# Mutating an antibody Fv against an archaeal HemS/ChuX domain protein

The antibody covered a patch of loops and an adjoining helix on its target, a haemin-degrading HemS/ChuX domain-containing protein from Archaea. All structures here were computed, and every verdict on binding came from a prediction about the interface, not from a measurement.

Target sequence: MLFDLLSDIVKIDDVLLIIKNNVAVSETRSNSLSIRQKEKWITIGDNDGPSHMHINSELITHAEFVEEQKPDLISFSIRFYDQNQERVIGAFFTKMYDLNNHLVVGRKKIYDDLNQKYGSKIKF

Starting Fv: VH: QITLKESGPTLVKPTQTLTLTCTFSGFSLSTSGVTVSWIRQPPGKALEWLALISQNDKKFNNPSLKSRLTVTKDTSKNQVVLTMTNMDPVDTATYYCARVQYGNALDYWGQGTLVTVSS VL: DIQMTQSPSSLSTSVGDRVTITCRASQGIYNNLAWYQQKPGKAPKLLIYETDKLQSGVASRFSGSGSGTDFTFTISSLQPEDVATYFCQQGGIYTLTFGQGTKLEIK

This is the structural model for those sequences.
Amino acid sequence: MLFDLLSDIVKIDDVLLIIKNNVAVSETRSNSLSIRQKEKWITIGDNDGPSHMHINSELITHAEFVEEQKPDLISFSIRFYDQNQERVIGAFFTKMYDLNNHLVVGRKKIYDDLNQKYGSKIKF
Amino acid sequence: QITLKESGPTLVKPTQTLTLTCTFSGFSLSTSGVTVSWIRQPPGKALEWLALISQNDKKFNNPSLKSRLTVTKDTSKNQVVLTMTNMDPVDTATYYCARVQYGNALDYWGQGTLVTVSS
Amino acid sequence: DIQMTQSPSSLSTSVGDRVTITCRASQGIYNNLAWYQQKPGKAPKLLIYETDKLQSGVASRFSGSGSGTDFTFTISSLQPEDVATYFCQQGGIYTLTFGQGTKLEIK
Repeated sequence: MLFDLLSDIVKIDDVLLIIKNNVAVSETRSNSLSIRQKEKWITIGDNDGPSHMHINSELITHAEFVEEQKPDLISFSIRFYDQNQERVIGAFFTKMYDLNNHLVVGRKKIYDDLNQKYGSKIKF
Repeated sequence: QITLKESGPTLVKPTQTLTLTCTFSGFSLSTSGVTVSWIRQPPGKALEWLALISQNDKKFNNPSLKSRLTVTKDTSKNQVVLTMTNMDPVDTATYYCARVQYGNALDYWGQGTLVTVSS
Repeated sequence: DIQMTQSPSSLSTSVGDRVTITCRASQGIYNNLAWYQQKPGKAPKLLIYETDKLQSGVASRFSGSGSGTDFTFTISSLQPEDVATYFCQQGGIYTLTFGQGTKLEIK
């Protein structure tokens, strides 16, 4: 379930995969990234590529689809959490709006189809 | 009714800088969120997108021309300005400004202004 | 950037015929595809936006369809005033790209 969801996300262009801590934010764009799993480790990106990440699948306990109202627009994301309810990975959809902030219906459908496929709240 | 009009020189010498102005009527840039694009068309050839400035003042340039192009907005004059450096005879074209709308389509176009680049 | 391949480059057909023009994008552009008509000496005129939405004041014989990377423009019954060059344009990213155009003539 987790690997299938992450695989579906990585296949979508222009999603920002965000990992942050108190001192840094790392943002990786999904475009042209591979994904694979060996035992508990899910790897996004090639080890010898410009960037990659290793995700311990045993430490992600749940995820949710989040639509958050911002001042100018709605932010569309899929957020992944550990057992302490801390967000450990965020998948943020960019390019959801045209240059005049009108929702791009075709891209919203991609987000909505994933939401329908997995449900809004997912336990692993 | 919204109209756009291009103005500027019609003859430019090689290496000179072209400055074109797009003037709007029928709405105000200071009160309306509007995105404006510049496009050119060499005689008998396809349309080529140049640059745009978004309603939020973000700027996007055609990657093949990016270092040559500057787009700015003057809301007090209801104008958008294109500057293109180091003009060459291959830059001879009709230059258009247009409003960007739904799906980033161009719904209102100016009439165009022919700019000839020659010695 | 996104390349738009438009086909055919020219087309000659008869009044009343159905006309079909295609555009292919080098990557997905969702539904952000527009079609324009341009007559000699004139600025382009927007016909179709967001793949299949008819611009206000445009005749209903014009239509669009498609998704993702493959898009089609149709004139259901060609009229004499439809002689023009037709362009597609992608707006799926914020750097816009036009197809090379299709010249439409009447036999």

Residues are numbered sequentially along each chain, not by an antibody scheme. In the starting model, the heavy chain gathered around target loop residues D98, L99, N100 and H102. The light chain met the same loop from K95 to V104 and reached the helix at G106, R107 and I110. This Fv served as the first lead.

## Step 1: Heavy-chain T35G

T35G, in CDR-H1, made predicted binding much weaker. The threonine had rested against target L99 and hydrogen-bonded to target N100. The variant could not be placed reliably, but glycine has no side chain to supply either contact, which probably explains the loss.

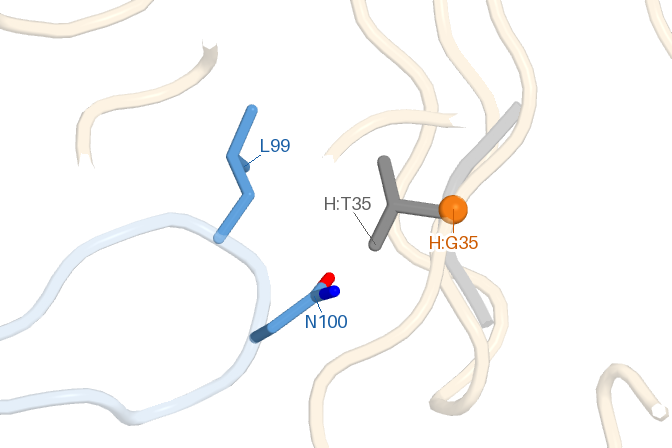
Heavy-chain T35G laid onto the earlier pose, with the old residue in gray, the new one in orange, and target L99 and N100 in blue. The close-ups each come from a single predicted structure, whose polar contacts are dashed; a bond that most other predictions lack is treated as absent in the text.

## Step 2: Heavy-chain Q55S

The complex bearing Q55S, in CDR-H2, was predicted to be looser than that of the current lead. Glutamine had touched target N100 and hydrogen-bonded to its backbone. Serine is also polar but may have been too short to reach; the model left its position uncertain.

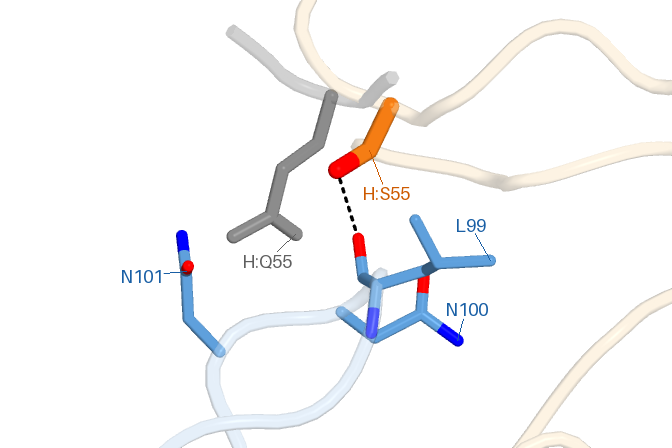
Heavy-chain Q55S beside target L99, N100 and N101.

## Step 3: Light-chain I93F

Consider I93F, in CDR-L3, which worsened computed binding. Isoleucine had lain against target K95, and no dependable pose emerged with phenylalanine. A rigid, uncharged ring may have been an awkward neighbor for the lysine.

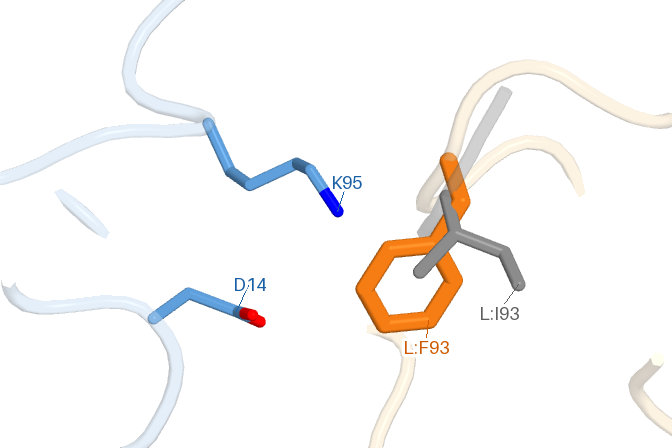
Light-chain I93F near target D14 and K95.

## Step 4: Heavy-chain S54Y

S54Y, in CDR-H2, pushed predicted binding sharply downward. Serine had only grazed target L99, so lost contact hardly explains the drop. Tyrosine may have crowded the site, although the variant's structure was too uncertain to show this.

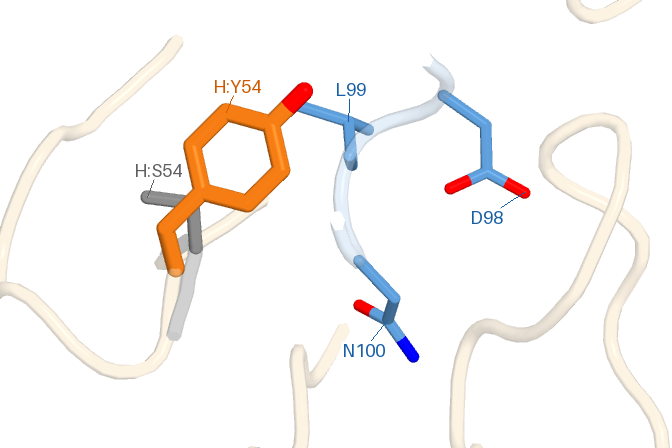
Heavy-chain S54Y laid onto the earlier pose, with target D98, L99 and N100.

## Step 5: Light-chain G92Y

G92Y, in CDR-L3, made predicted binding stronger. Whereas glycine had scarcely reached target K95, tyrosine packed against K95 and R107 and hydrogen-bonded to target D14 and R107. A tyrosine ring can lie along the carbon stems of basic side chains while its hydroxyl both donates and accepts hydrogen bonds. These gains apparently outweighed the loss of a hydrogen bond between light-chain N31 and the backbone of target G106. The variant became the current lead.

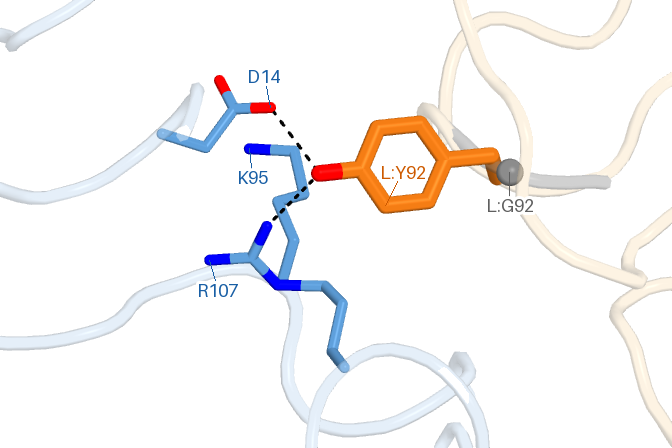
Light-chain G92Y among target D14, K95 and R107.

## Step 6: Heavy-chain N104I

With N104I, in CDR-H3, the complex was expected to be far looser than with the current lead. Asparagine had nestled against target D98 and L99 and hydrogen-bonded to the L99 backbone. Isoleucine gave no trustworthy pose, plausibly because its branched, nonpolar side chain could reproduce neither the fit nor the bond.

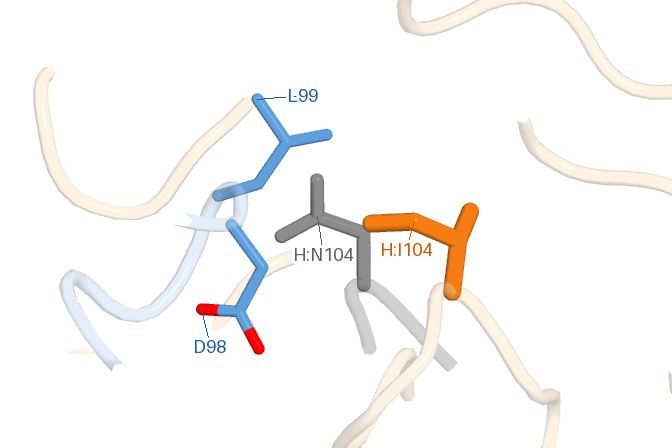
Heavy-chain N104I beside target D98 and L99.

## Step 7: Light-chain Y94G

Consider Y94G, in CDR-L3, which greatly worsened modelled binding. Tyrosine had hydrogen-bonded to the backbone of target Y97 and leaned on D98 and L99. The variant's placement was unclear, but removing the side chain presumably sacrificed both roles.

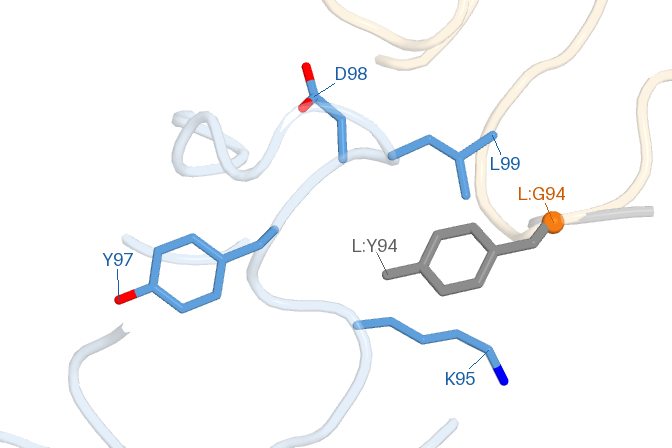
Light-chain Y94G with target K95, Y97, D98 and L99.

## Step 8: Light-chain Y92E

Basically, Y92E drove predicted binding far below that of the current lead. The tyrosine had linked target D14, K95 and R107, whereas glutamate yielded no reliable arrangement. An acid might seem suited to two basic neighbors, but it lacked the ring's packing surface and may have been repelled by D14.

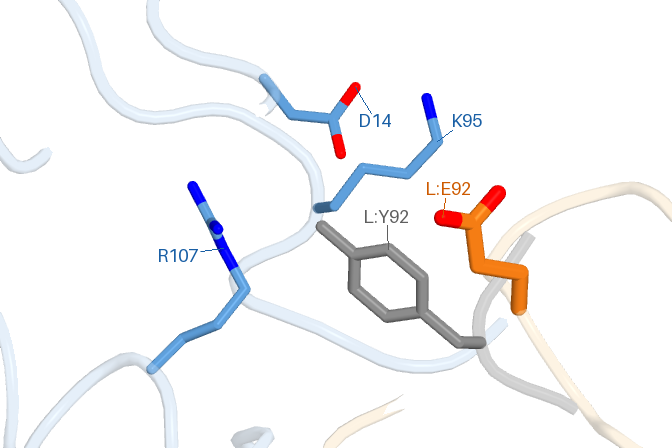
Light-chain Y92E laid onto the earlier pose, with target D14, K95 and R107.

## Step 9: Light-chain I93E

I93E made computed binding stronger. Isoleucine's nonpolar contact with target K95 gave way to a salt bridge. Taken with the phenylalanine result, this suggested that complementing the lysine's charge mattered more here than hydrophobic bulk. I93E joined G92Y in the current lead.

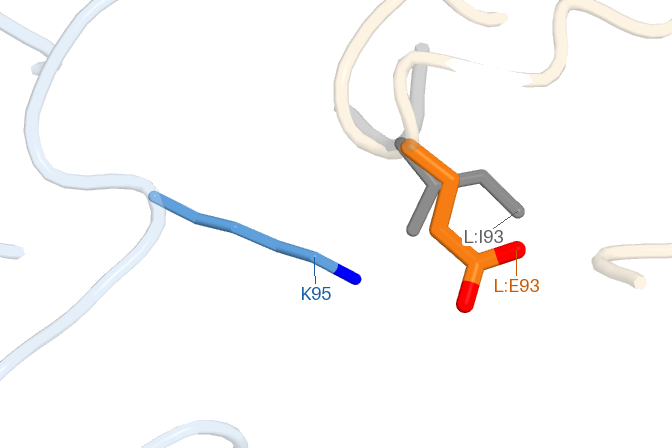
Light-chain I93E next to target K95.

## Step 10: Heavy-chain Y102P

The complex carrying Y102P, in CDR-H3, was predicted to be much looser than that of the current lead. Proline still touched target H102, as tyrosine had. Elsewhere, heavy-chain Q101 lost its hydrogen bond to target N100, while heavy-chain T35 and Q55 gained bonds to the backbone of target L99 and N100, respectively. These mixed changes do not readily explain so large a drop. Proline may have strained the CDR backbone or been a poor substitute for an aromatic ring.

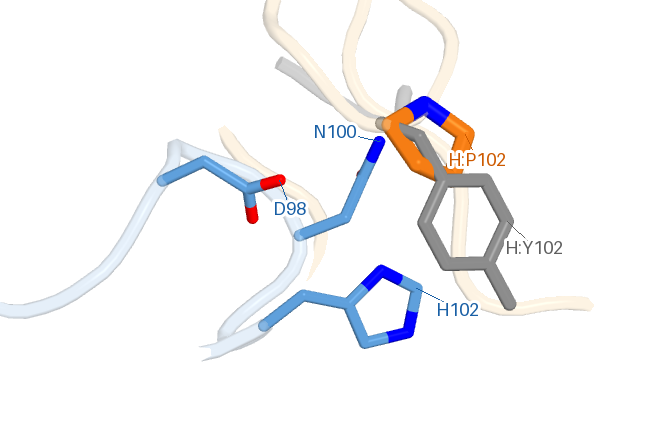
Heavy-chain Y102P near target D98, N100 and H102.

## Step 11: Light-chain Y94R

Consider Y94R, which markedly worsened predicted binding. Arginine stayed against target L99 but lost tyrosine's contact with D98 and its hydrogen bond to the Y97 backbone. Since glycine had also fared badly, the site seemed to need tyrosine's combination of a flat ring and a well-placed hydroxyl.

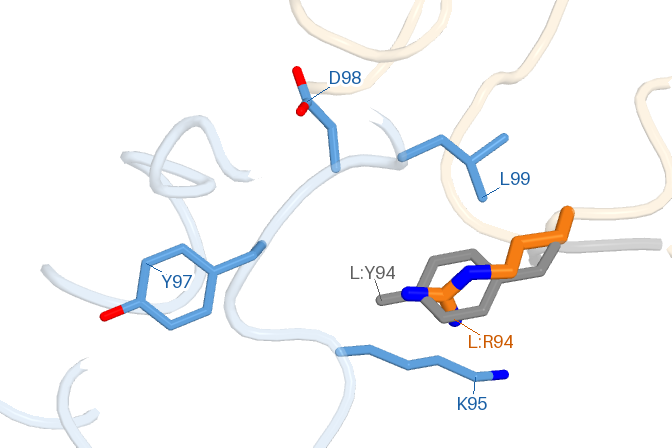
Light-chain Y94R with target K95, Y97, D98 and L99.

## Step 12: Heavy-chain N104E

N104E sent expected binding steeply downward. No convincing pose replaced the one in which asparagine had fitted against target D98 and bonded to the L99 backbone. Glutamate is longer and would bring negative charge toward D98. Like isoleucine, it also lacks a side-chain hydrogen-bond donor, a possible common cause of both losses.

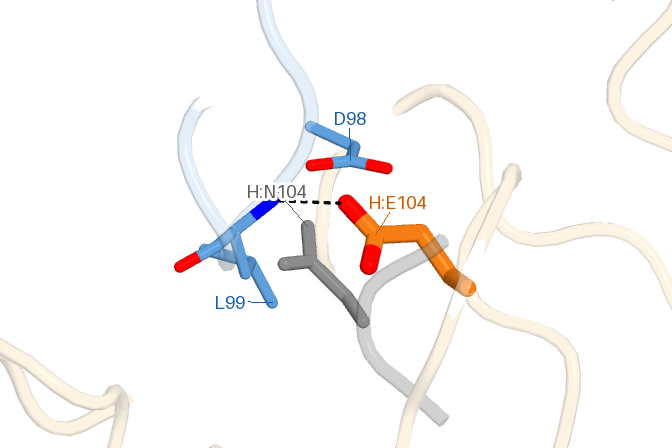
Heavy-chain N104E beside target D98 and L99.

## Step 13: Light-chain N32Q

N32Q, in CDR-L1, made predicted binding stronger. Asparagine had merely brushed target V104, whereas glutamine settled against it. The extra methylene probably closed a small gap while preserving the amide chemistry. The current lead now carried N32Q as well.

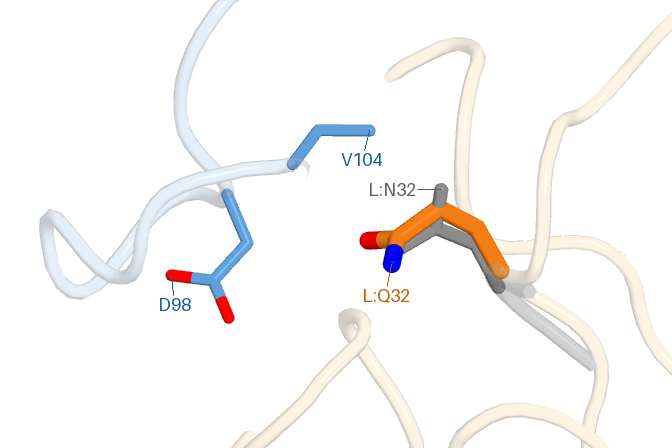
Light-chain N32Q near target D98 and V104.

## Step 14: Light-chain Y92S

With Y92S, the modelled complex was far looser than with the current lead. Tyrosine had packed against target D14, K95 and R107 and hydrogen-bonded to D14 and R107; serine held no lasting contact. Heavy-chain F60 also lost its contact with target L99, and light-chain Y94 its bond to the target Y97 backbone, although light-chain N31 regained its bond to target G106. A hydroxyl without the ring's reach and surface was apparently insufficient, and tyrosine stayed.

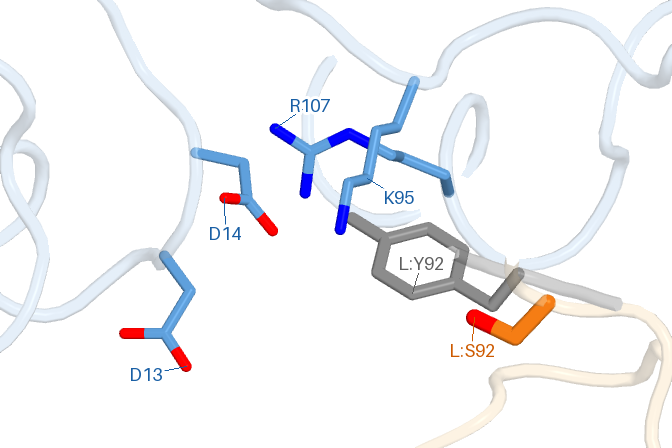
Light-chain Y92S with target D13, D14, K95 and R107.

## The final design

The best design combined light-chain N32Q, G92Y and I93E with the unchanged heavy chain. It was predicted to bind far better than the starting Fv, and its interface was modelled with confidence.

Final Fv: VH: QITLKESGPTLVKPTQTLTLTCTFSGFSLSTSGVTVSWIRQPPGKALEWLALISQNDKKFNNPSLKSRLTVTKDTSKNQVVLTMTNMDPVDTATYYCARVQYGNALDYWGQGTLVTVSS VL: DIQMTQSPSSLSTSVGDRVTITCRASQGIYNQLAWYQQKPGKAPKLLIYETDKLQSGVASRFSGSGSGTDFTFTISSLQPEDVATYFCQQGYEYTLTFGQGTKLEIK

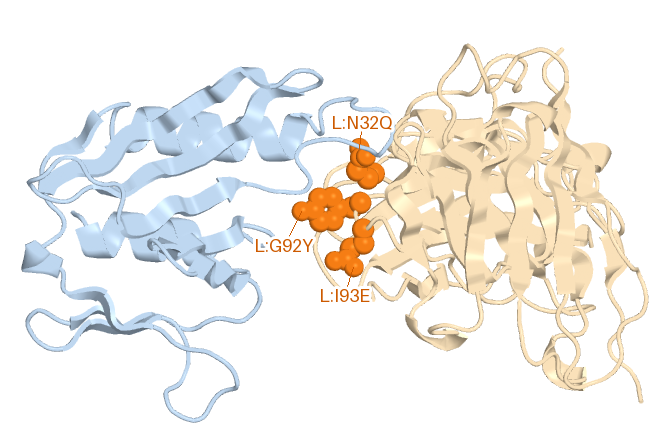
The whole final complex, with the target in pale blue, the antibody in pale orange, and side chains that differ from the start as orange spheres.

## What this target wants from a binder

The predictions favored a close, hydrogen-bonded fit around target D98, L99 and N100. That meant threonine at heavy-chain 35, glutamine at heavy-chain 55, asparagine at heavy-chain 104 and tyrosine at light-chain 94. They also favored keeping heavy-chain S54 small and heavy-chain Y102 against target H102.

Around this core, they preferred tyrosine at light-chain 92 to span target D14, K95 and R107, glutamate at light-chain 93 to pair with K95, and glutamine at light-chain 32 to reach target V104. Light-chain Y30 covered the target helix, and heavy-chain L52 and F60 flanked target L99, though none of these was varied.

The predictions disfavored trimming contact residues to glycine or serine, adding rings at heavy-chain 54 or light-chain 93, placing proline at heavy-chain 102, and trading the hydrogen bonds of heavy-chain N104 or light-chain Y94 for bulk or charge. Charge needed precise placement: glutamate improved predicted binding at light-chain 93, despite lying near target D14, but greatly weakened it at light-chain 92 and heavy-chain 104.